# Reading a nanobody interface on a Bacillota cytoplasmic protein

The starting design is a 115-residue nanobody that sits across a helix and a neighbouring strand of its target, a cytoplasmic protein (possibly just one domain) from an unclassified Bacillota bacterium. Every structure and binding effect described here is inferred by computation rather than observed.

Target sequence: MRVAVSVFDLHIPGVTSLKGKRKVIKSLIHRLRNRFNLSVSEIGYQDLWQRAELGMAVVCYNGAGTDSILEQIFTFIEAENGIEIIATRSEHY

Starting design: EVQLVESGGGLVQTGDSLRLSCAASGSISSNASMAWFRQAPGKQRELVARVNGRGRIKYADFAKVRFTISRDTAKQTVYLQMSSLRPEDTAVYYCAVWHALRTYWGQGTQVTVSS

Predicted starting complex, target first:
Amino acid sequence: MRVAVSVFDLHIPGVTSLKGKRKVIKSLIHRLRNRFNLSVSEIGYQDLWQRAELGMAVVCYNGAGTDSILEQIFTFIEAENGIEIIATRSEHY
Amino acid sequence: EVQLVESGGGLVQTGDSLRLSCAASGSISSNASMAWFRQAPGKQRELVARVNGRGRIKYADFAKVRFTISRDTAKQTVYLQMSSLRPEDTAVYYCAVWHALRTYWGQGTQVTVSS
Repeated sequence: MRVAVSVFDLHIPGVTSLKGKRKVIKSLIHRLRNRFNLSVSEIGYQDLWQRAELGMAVVCYNGAGTDSILEQIFTFIEAENGIEIIATRSEHY
Repeated sequence: EVQLVESGGGLVQTGDSLRLSCAASGSISSNASMAWFRQAPGKQRELVARVNGRGRIKYADFAKVRFTISRDTAKQTVYLQMSSLRPEDTAVYYCAVWHALRTYWGQGTQVTVSS
């Protein structure tokens, strides 16, 4: 069994308020939870209008399984209009 | 290990064109996402354009009309063609590659647009 943790640093260039950002991020988190078996939360930049940091954890039989799930998550977020991935980093346990 | 080498930056005048290139050393997957970001002094690093492993392209709003991203998968190289340059495009331009669950960054290439 392996656990992978990943952090996604996001830019949301089209929002003009904290309320607008939180709406976008809540919608993204909801859609991620519906599509993937993961734990996910906003863990940073809560007070910035156009920035968010999402923390995630996934479990699989092995490291290749956790990597595959995280690649699918990356592709899912990358396809979202109005949300841009600045950087990602991951750790395995 | 992946290393990124950017080139093509420089000092140009308003209205000029410039082509940036970034080559990845080491093996990267065909699924790798490649992108250009920029950062002006005192500002946040922001996306300019991204091309993913399936060829889908995204542009920042400021780049949609004037800039074109492309890639050569065989050479592991991403390009940014910049047209109608303006002083507000002055920034360090960074290449980024997402590969093997990590984001790799180049050293940056300076683009300076004088009026």

Residues are numbered sequentially along each chain, without an antibody numbering scheme.

The target's helix presents acidic Asp67, Glu71 and Glu78 alongside hydrophobic Leu70 and Phe74. The binder meets it with Ser33 in CDR1, Arg50, Asn52 and Arg56 in CDR2, and Trp98 and Leu101 in CDR3. Along the strand, the binder's framework residues Phe37 and Trp105 rest on target Ile86, and Leu47 on target Glu84.

## The strand and the helix face

The first variant combines Lys58Asn and Thr103Ile. Predicted affinity for the target after these substitutions is greatly reduced. Binder Lys58 forms a salt bridge with target Glu84 and hydrogen bonds to the backbone of Glu78, Glu80 and Ile83. Binder Thr103 packs against target Ala87 and hydrogen bonds to Thr88. Asparagine is shorter than lysine and uncharged, while isoleucine lacks threonine's hydroxyl. Either loss could explain why the variant finds no reliable binding position.

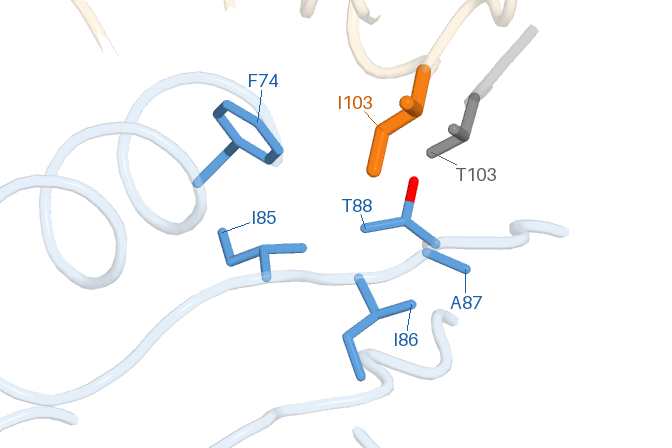
Thr103Ile near target Ile86, Ala87 and Thr88, with the old side chain in gray, the new one in orange and target residues in blue. These views use one predicted model apiece and draw its polar contacts as dashes; the description keeps to bonds found in a majority of the models.

Swapped into the starting design, Ser33Asp is predicted to impair binding severely. The binder's serine touches target Phe74 and hydrogen bonds to Glu78. Aspartate would put one carboxylate beside another, and that repulsion is a plausible reason why no convincing complex emerges.

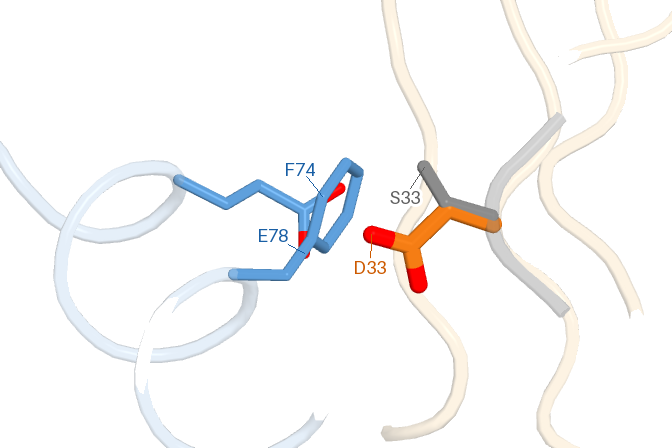
Ser33Asp overlaid on the earlier design's pose, beside target Phe74 and Glu78.

Introducing Gly53Arg and Trp98Tyr into the binder increases its predicted affinity. Gly53 has no stable contact, whereas Arg53 reaches the target helix, forming a salt bridge and a hydrogen bond with Glu71, packing on Phe74 and hydrogen bonding to Thr75. Tyr98 keeps the tryptophan's packing against target Glu71, Phe74 and Thr88, though it loses the hydrogen bond to Thr88. Nearby, binder Thr103 gains a backbone-to-backbone hydrogen bond with Thr88.

A positive charge suits this acidic helix, but the two substitutions arrive together and neither can take the credit alone. Both are carried forward in the best design so far.

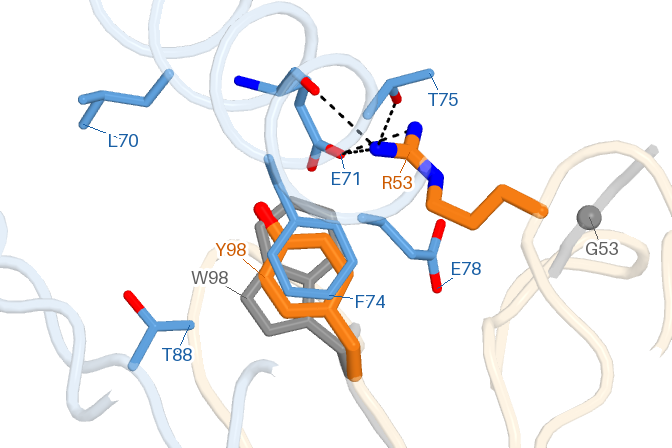
Trp98Tyr and Gly53Arg with target Glu71, Phe74, Thr75 and Thr88.

## CDR2 and the acidic patch

For Lys58Glu with Ala100Gln, the takeaway is that predicted binding deteriorates sharply. The first substitution turns the binder's salt bridge with target Glu84 into a meeting of like charges. The second places a longer, polar side chain where alanine only grazes target Glu71. The variant has no dependable pose; charge reversal is the obvious suspect, although it is not tested alone.

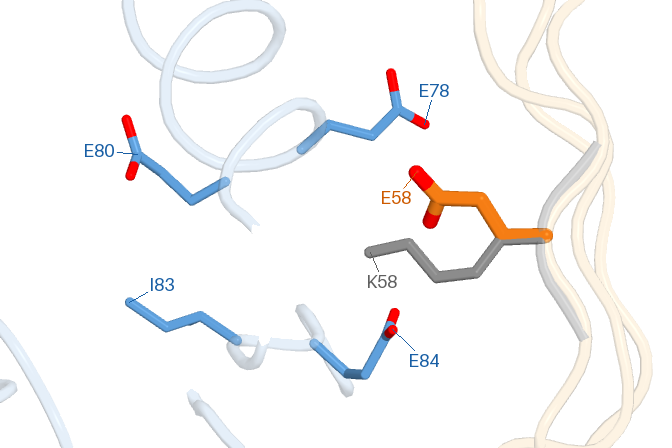
Lys58Glu overlaid on the earlier design's pose, among target Glu78, Glu80, Ile83 and Glu84.

If Arg50Val and Arg53Asn go ahead, the best design so far is expected to remain the better binder by a wide margin. Binder Arg50 links two parts of the site, forming a salt bridge with target Glu78 on the helix and a hydrogen bond to the backbone of Ile85 on the strand. Arg53 pairs with target Glu71. Neither replacement has arginine's charge or reach, which probably explains why the variant cannot be placed with confidence.

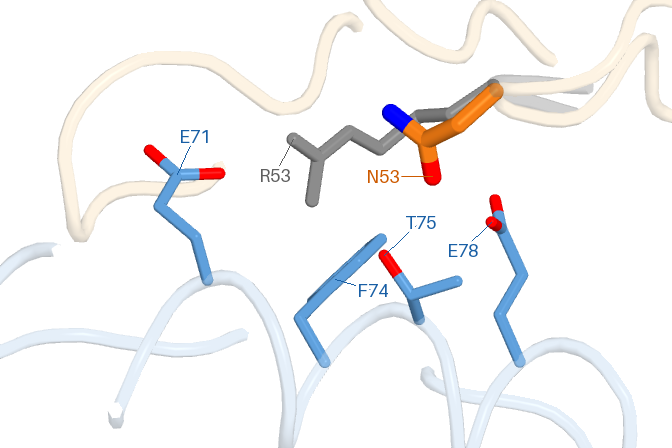
Arg53Asn overlaid on the earlier design's pose, facing target Glu71, Phe74, Thr75 and Glu78.

## CDR1 and CDR3

The binder carrying Ala32Leu roughly matches the best design so far in predicted binding. Neither side chain holds a contact with the target. Elsewhere, binder Thr103 gains a hydrogen bond to target Thr88, while Ser33 and Arg53 lose their packing on target Phe74 and Asn52 loses its packing on Glu78. These shifts bring no clear benefit, and Ala32 stays.

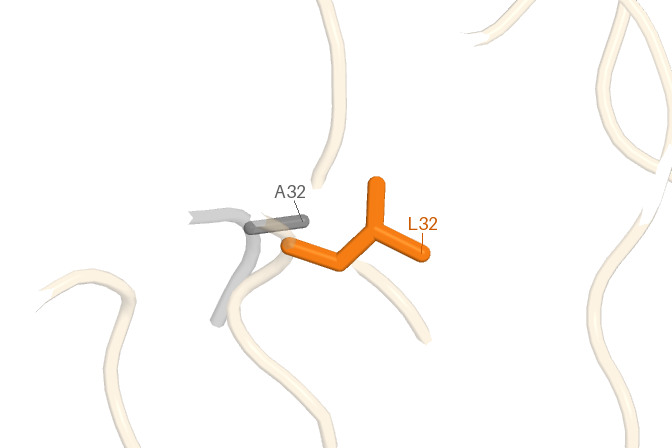
Ala32Leu, with no target residue close enough to draw.

Predicted affinity after Ser33Asp and Leu101Tyr is reduced. This time a complex is modelled with aspartate at binder position 33, but the residue only brushes target Phe74 and lacks serine's hydrogen bond to Glu78. Tyr101 keeps leucine's packing on target Asp67, Leu70 and Glu71, trading a hydrogen bond to Ser90 for one to the Asp67 backbone. Binder Arg53 also loses hydrogen bonds to the helix. Since Ser33Asp is unfavorable alone in the starting design, it is the likelier cause, and the tyrosine's own effect remains unknown.

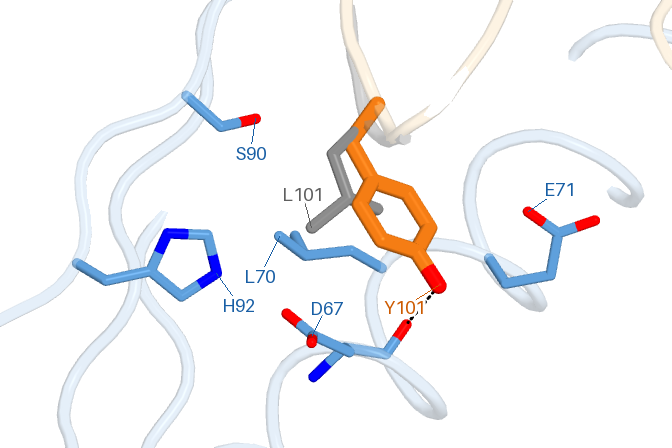
Leu101Tyr near target Asp67, Leu70, Glu71 and Ser90.

Placed in the best design so far, Leu101Val and Thr103Asp heavily impair predicted binding. Valine has less reach toward the helix that binder Leu101 packs against. Aspartate replaces a threonine that fits against target Ala87 and hydrogen bonds to the Thr88 backbone. No trustworthy pose results. Burying a charge against the strand could be costly, but the pair cannot be separated.

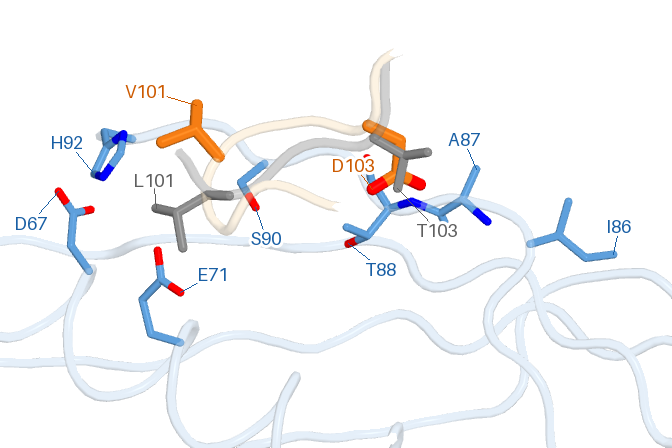
Leu101Val and Thr103Asp overlaid on the earlier design's pose, near target Asp67, Glu71, Ala87, Thr88 and Ser90.

Introducing Tyr98Trp and Ala100Ile greatly decreases the binder's predicted affinity. Tyr98 lies against target Glu71, Phe74 and Thr88, while Ala100 has only a glancing contact with Glu71. Enlarging both may crowd CDR3, and the variant settles into no reliable position. Tryptophan does fit in the starting design, so any difficulty with it seems to depend on its surroundings.

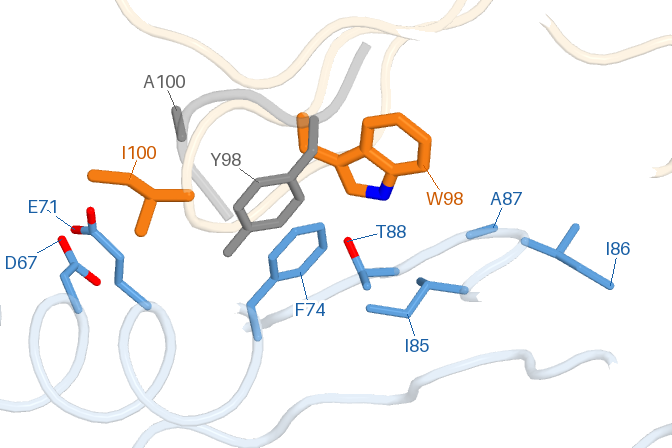
Tyr98Trp and Ala100Ile with target Asp67, Glu71, Phe74 and Thr88.

## Around Glu78 and Phe74

With Asn52Ser, the upshot is that predicted binding improves. The binder's asparagine and the smaller serine both pack against target Glu78, and the only other change is that binder Tyr98 stops packing on target Glu71. The contacts do not explain the gain. Ser52 joins Arg53 and Tyr98 in the best design so far.

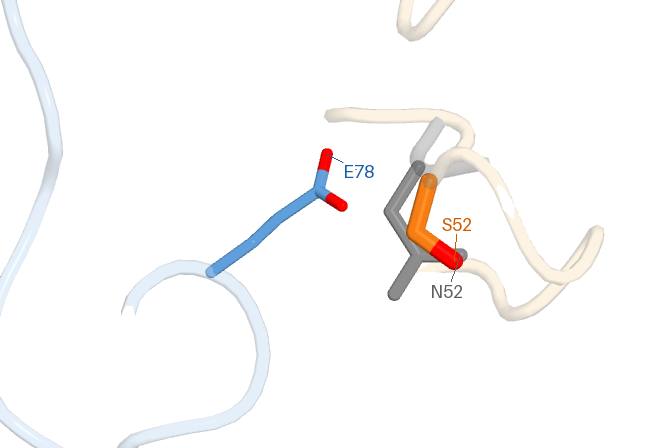
Asn52Ser beside target Glu78.

If Lys58Arg and Tyr98Trp are adopted, the best design so far is expected to bind better than the resulting variant. Binder Arg58 preserves the salt bridge to target Glu84, but loses lysine's packing there and its hydrogen bond to the Ile83 backbone, bonding instead to the backbone of Glu78, Ala79 and Glu80. Trp98 keeps tyrosine's contact with target Phe74 but not with Thr88. Both substitutions conserve chemical class, yet either may spoil the fit through its shape.

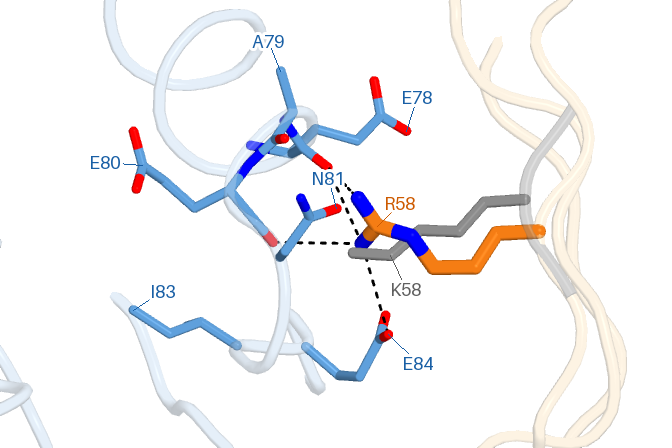
Lys58Arg among target Glu78, Ala79, Glu80, Ile83 and Glu84.

Carrying Ala32Leu, now alongside Ser52, the binder underperforms the best design so far in predicted binding. Leu32 again makes no lasting contact. Binder Tyr98 gains packing and a hydrogen bond with target Glu71, but Ser52 loses its contact with target Glu78, and Arg53 loses contacts with Phe74 and Glu78. The effect appears indirect, and it shows that a substitution can be neutral in one background and costly in another.

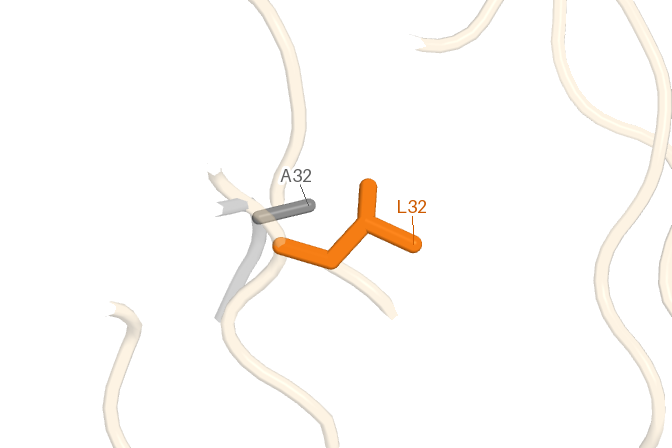
Ala32Leu, with no target residue within drawing range.

## The CDR3 tip and neighbouring loops

Predicted affinity after Ala100Val and Leu101Ser is greatly improved. Binder Ala100 has no steady contact at this stage, while Leu101 covers target Asp67, Leu70 and Glu71. In the variant, Val100 takes over the packing on Asp67 and Glu71, and its backbone hydrogen bonds to target Ser90. Ser101 gives up the helix and pairs its own backbone with that of Ser90.

The changes spread further. Binder Tyr98 now packs on target Ile86 and hydrogen bonds to the backbone of Ile85 and Ile86, while Ser52 and Arg53 lose contacts with the helix. A reasonable inference is that moving the hydrophobic side chain one position earlier lets CDR3 lie more closely along the strand. The gain belongs to the pair, and both are kept in the best design so far.

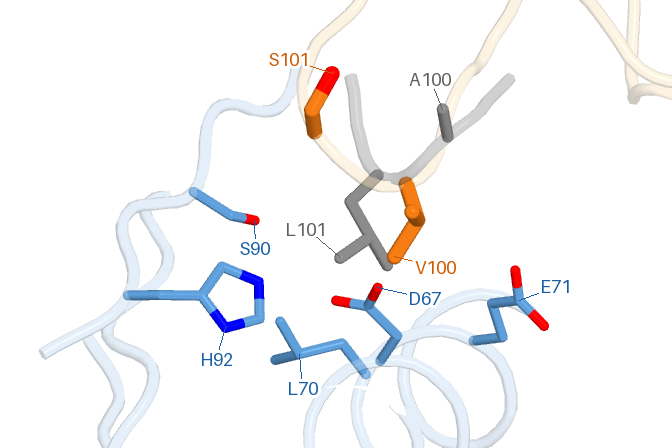
Leu101Ser and Ala100Val near target Asp67, Leu70, Glu71 and Ser90.

Swapped into that design, Arg54Ala makes no appreciable difference to predicted binding. Neither residue at this binder position engages the target consistently, which suggests that a positive charge needs a nearby partner to matter, even opposite an acidic surface. Arg54 is retained.

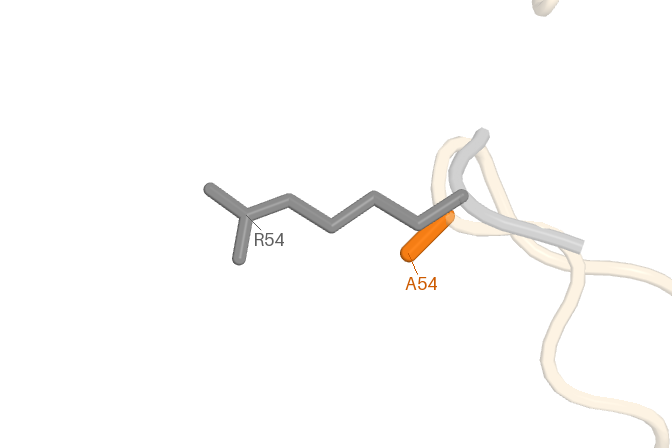
Arg54Ala, with no target residue near enough to be shown.

Introducing Ser33Phe drastically decreases predicted affinity. Phenylalanine might seem a natural partner for target Phe74, but it cannot make the binder serine's hydrogen bond to Glu78 and needs far more room. No credible complex is obtained. Together with the aspartate variants, this suggests that the position calls for a small, neutral hydrogen bond donor.

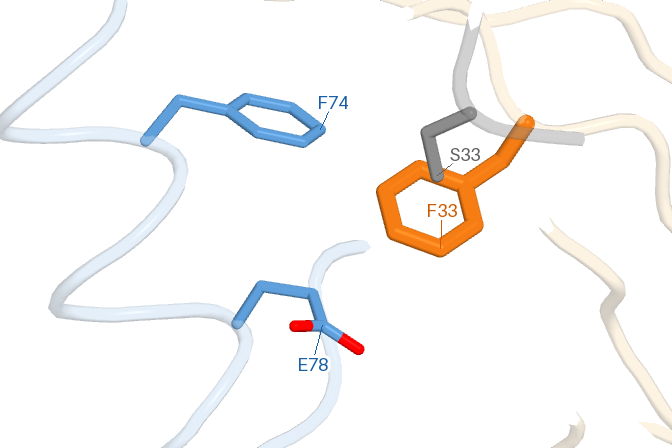
Ser33Phe beside target Phe74 and Glu78.

For Tyr98Trp with His99Thr, the takeaway is a steep fall in predicted binding. Binder Tyr98 now combines packing on target Phe74 and Ile86 with hydrogen bonds to the strand backbone, which the larger tryptophan, lacking a hydroxyl, is unlikely to reproduce. His99 makes only marginal contact with target Thr88, though it could help shape the loop. The variant has no secure pose. Every return to tryptophan fares worse, but always in company with another substitution.

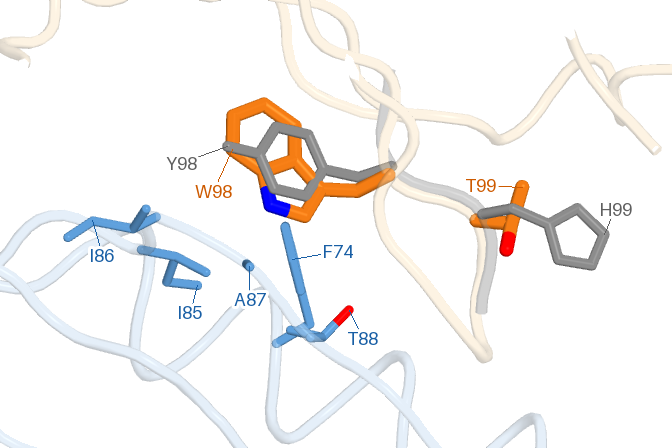
Tyr98Trp and His99Thr with target Phe74, Ile85, Ile86 and Thr88.

## The assembled interface

The best design overall carries Asn52Ser, Gly53Arg, Trp98Tyr, Ala100Val and Leu101Ser. It is predicted to bind far better than the starting design, and its interface is modelled with confidence.

Final design: EVQLVESGGGLVQTGDSLRLSCAASGSISSNASMAWFRQAPGKQRELVARVSRRGRIKYADFAKVRFTISRDTAKQTVYLQMSSLRPEDTAVYYCAVYHVSRTYWGQGTQVTVSS

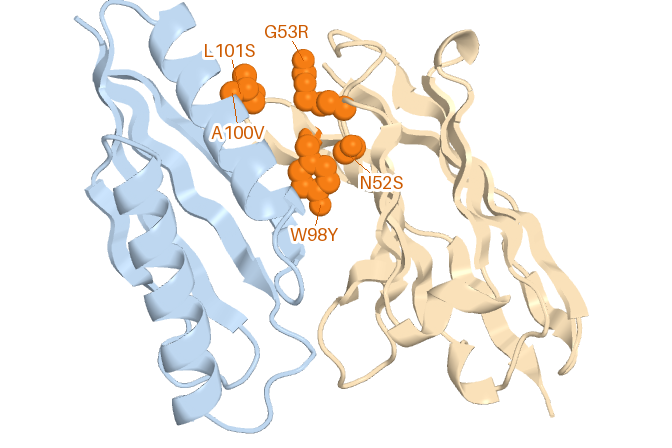
The whole final complex, with the target in pale blue, the binder in pale orange and side chains that differ from the start as orange spheres.

## What this target wants

The predictions favor positive charges with specific partners: binder Arg50 against target Glu78, and Lys58 against Glu84, each also hydrogen bonding to the target backbone. Near Glu78 they favor small serines at binder positions 33 and 52. Ser52 and Arg53 both enter with improvements, yet neither is among the final interface contacts, so their eventual roles are uncertain.

In CDR3, the favored arrangement has Tyr98 bridging target Phe74 and the strand, compact Val100 against Asp67 and Glu71, and small Ser101 pairing with the Ser90 backbone. Binder Arg102 packs on target Arg89, and Thr103 hydrogen bonds to Thr88 through both backbone and side chain. Framework Phe37 and Trp105 supply aromatic cover for target Ile86, although they are never varied.

The predictions argue against an acidic or bulky residue at binder position 33, and find no benefit in leucine at 32. More tentatively, because the evidence comes from paired substitutions, they discourage replacing Arg50, Lys58 or Thr103, or restoring tryptophan at 98.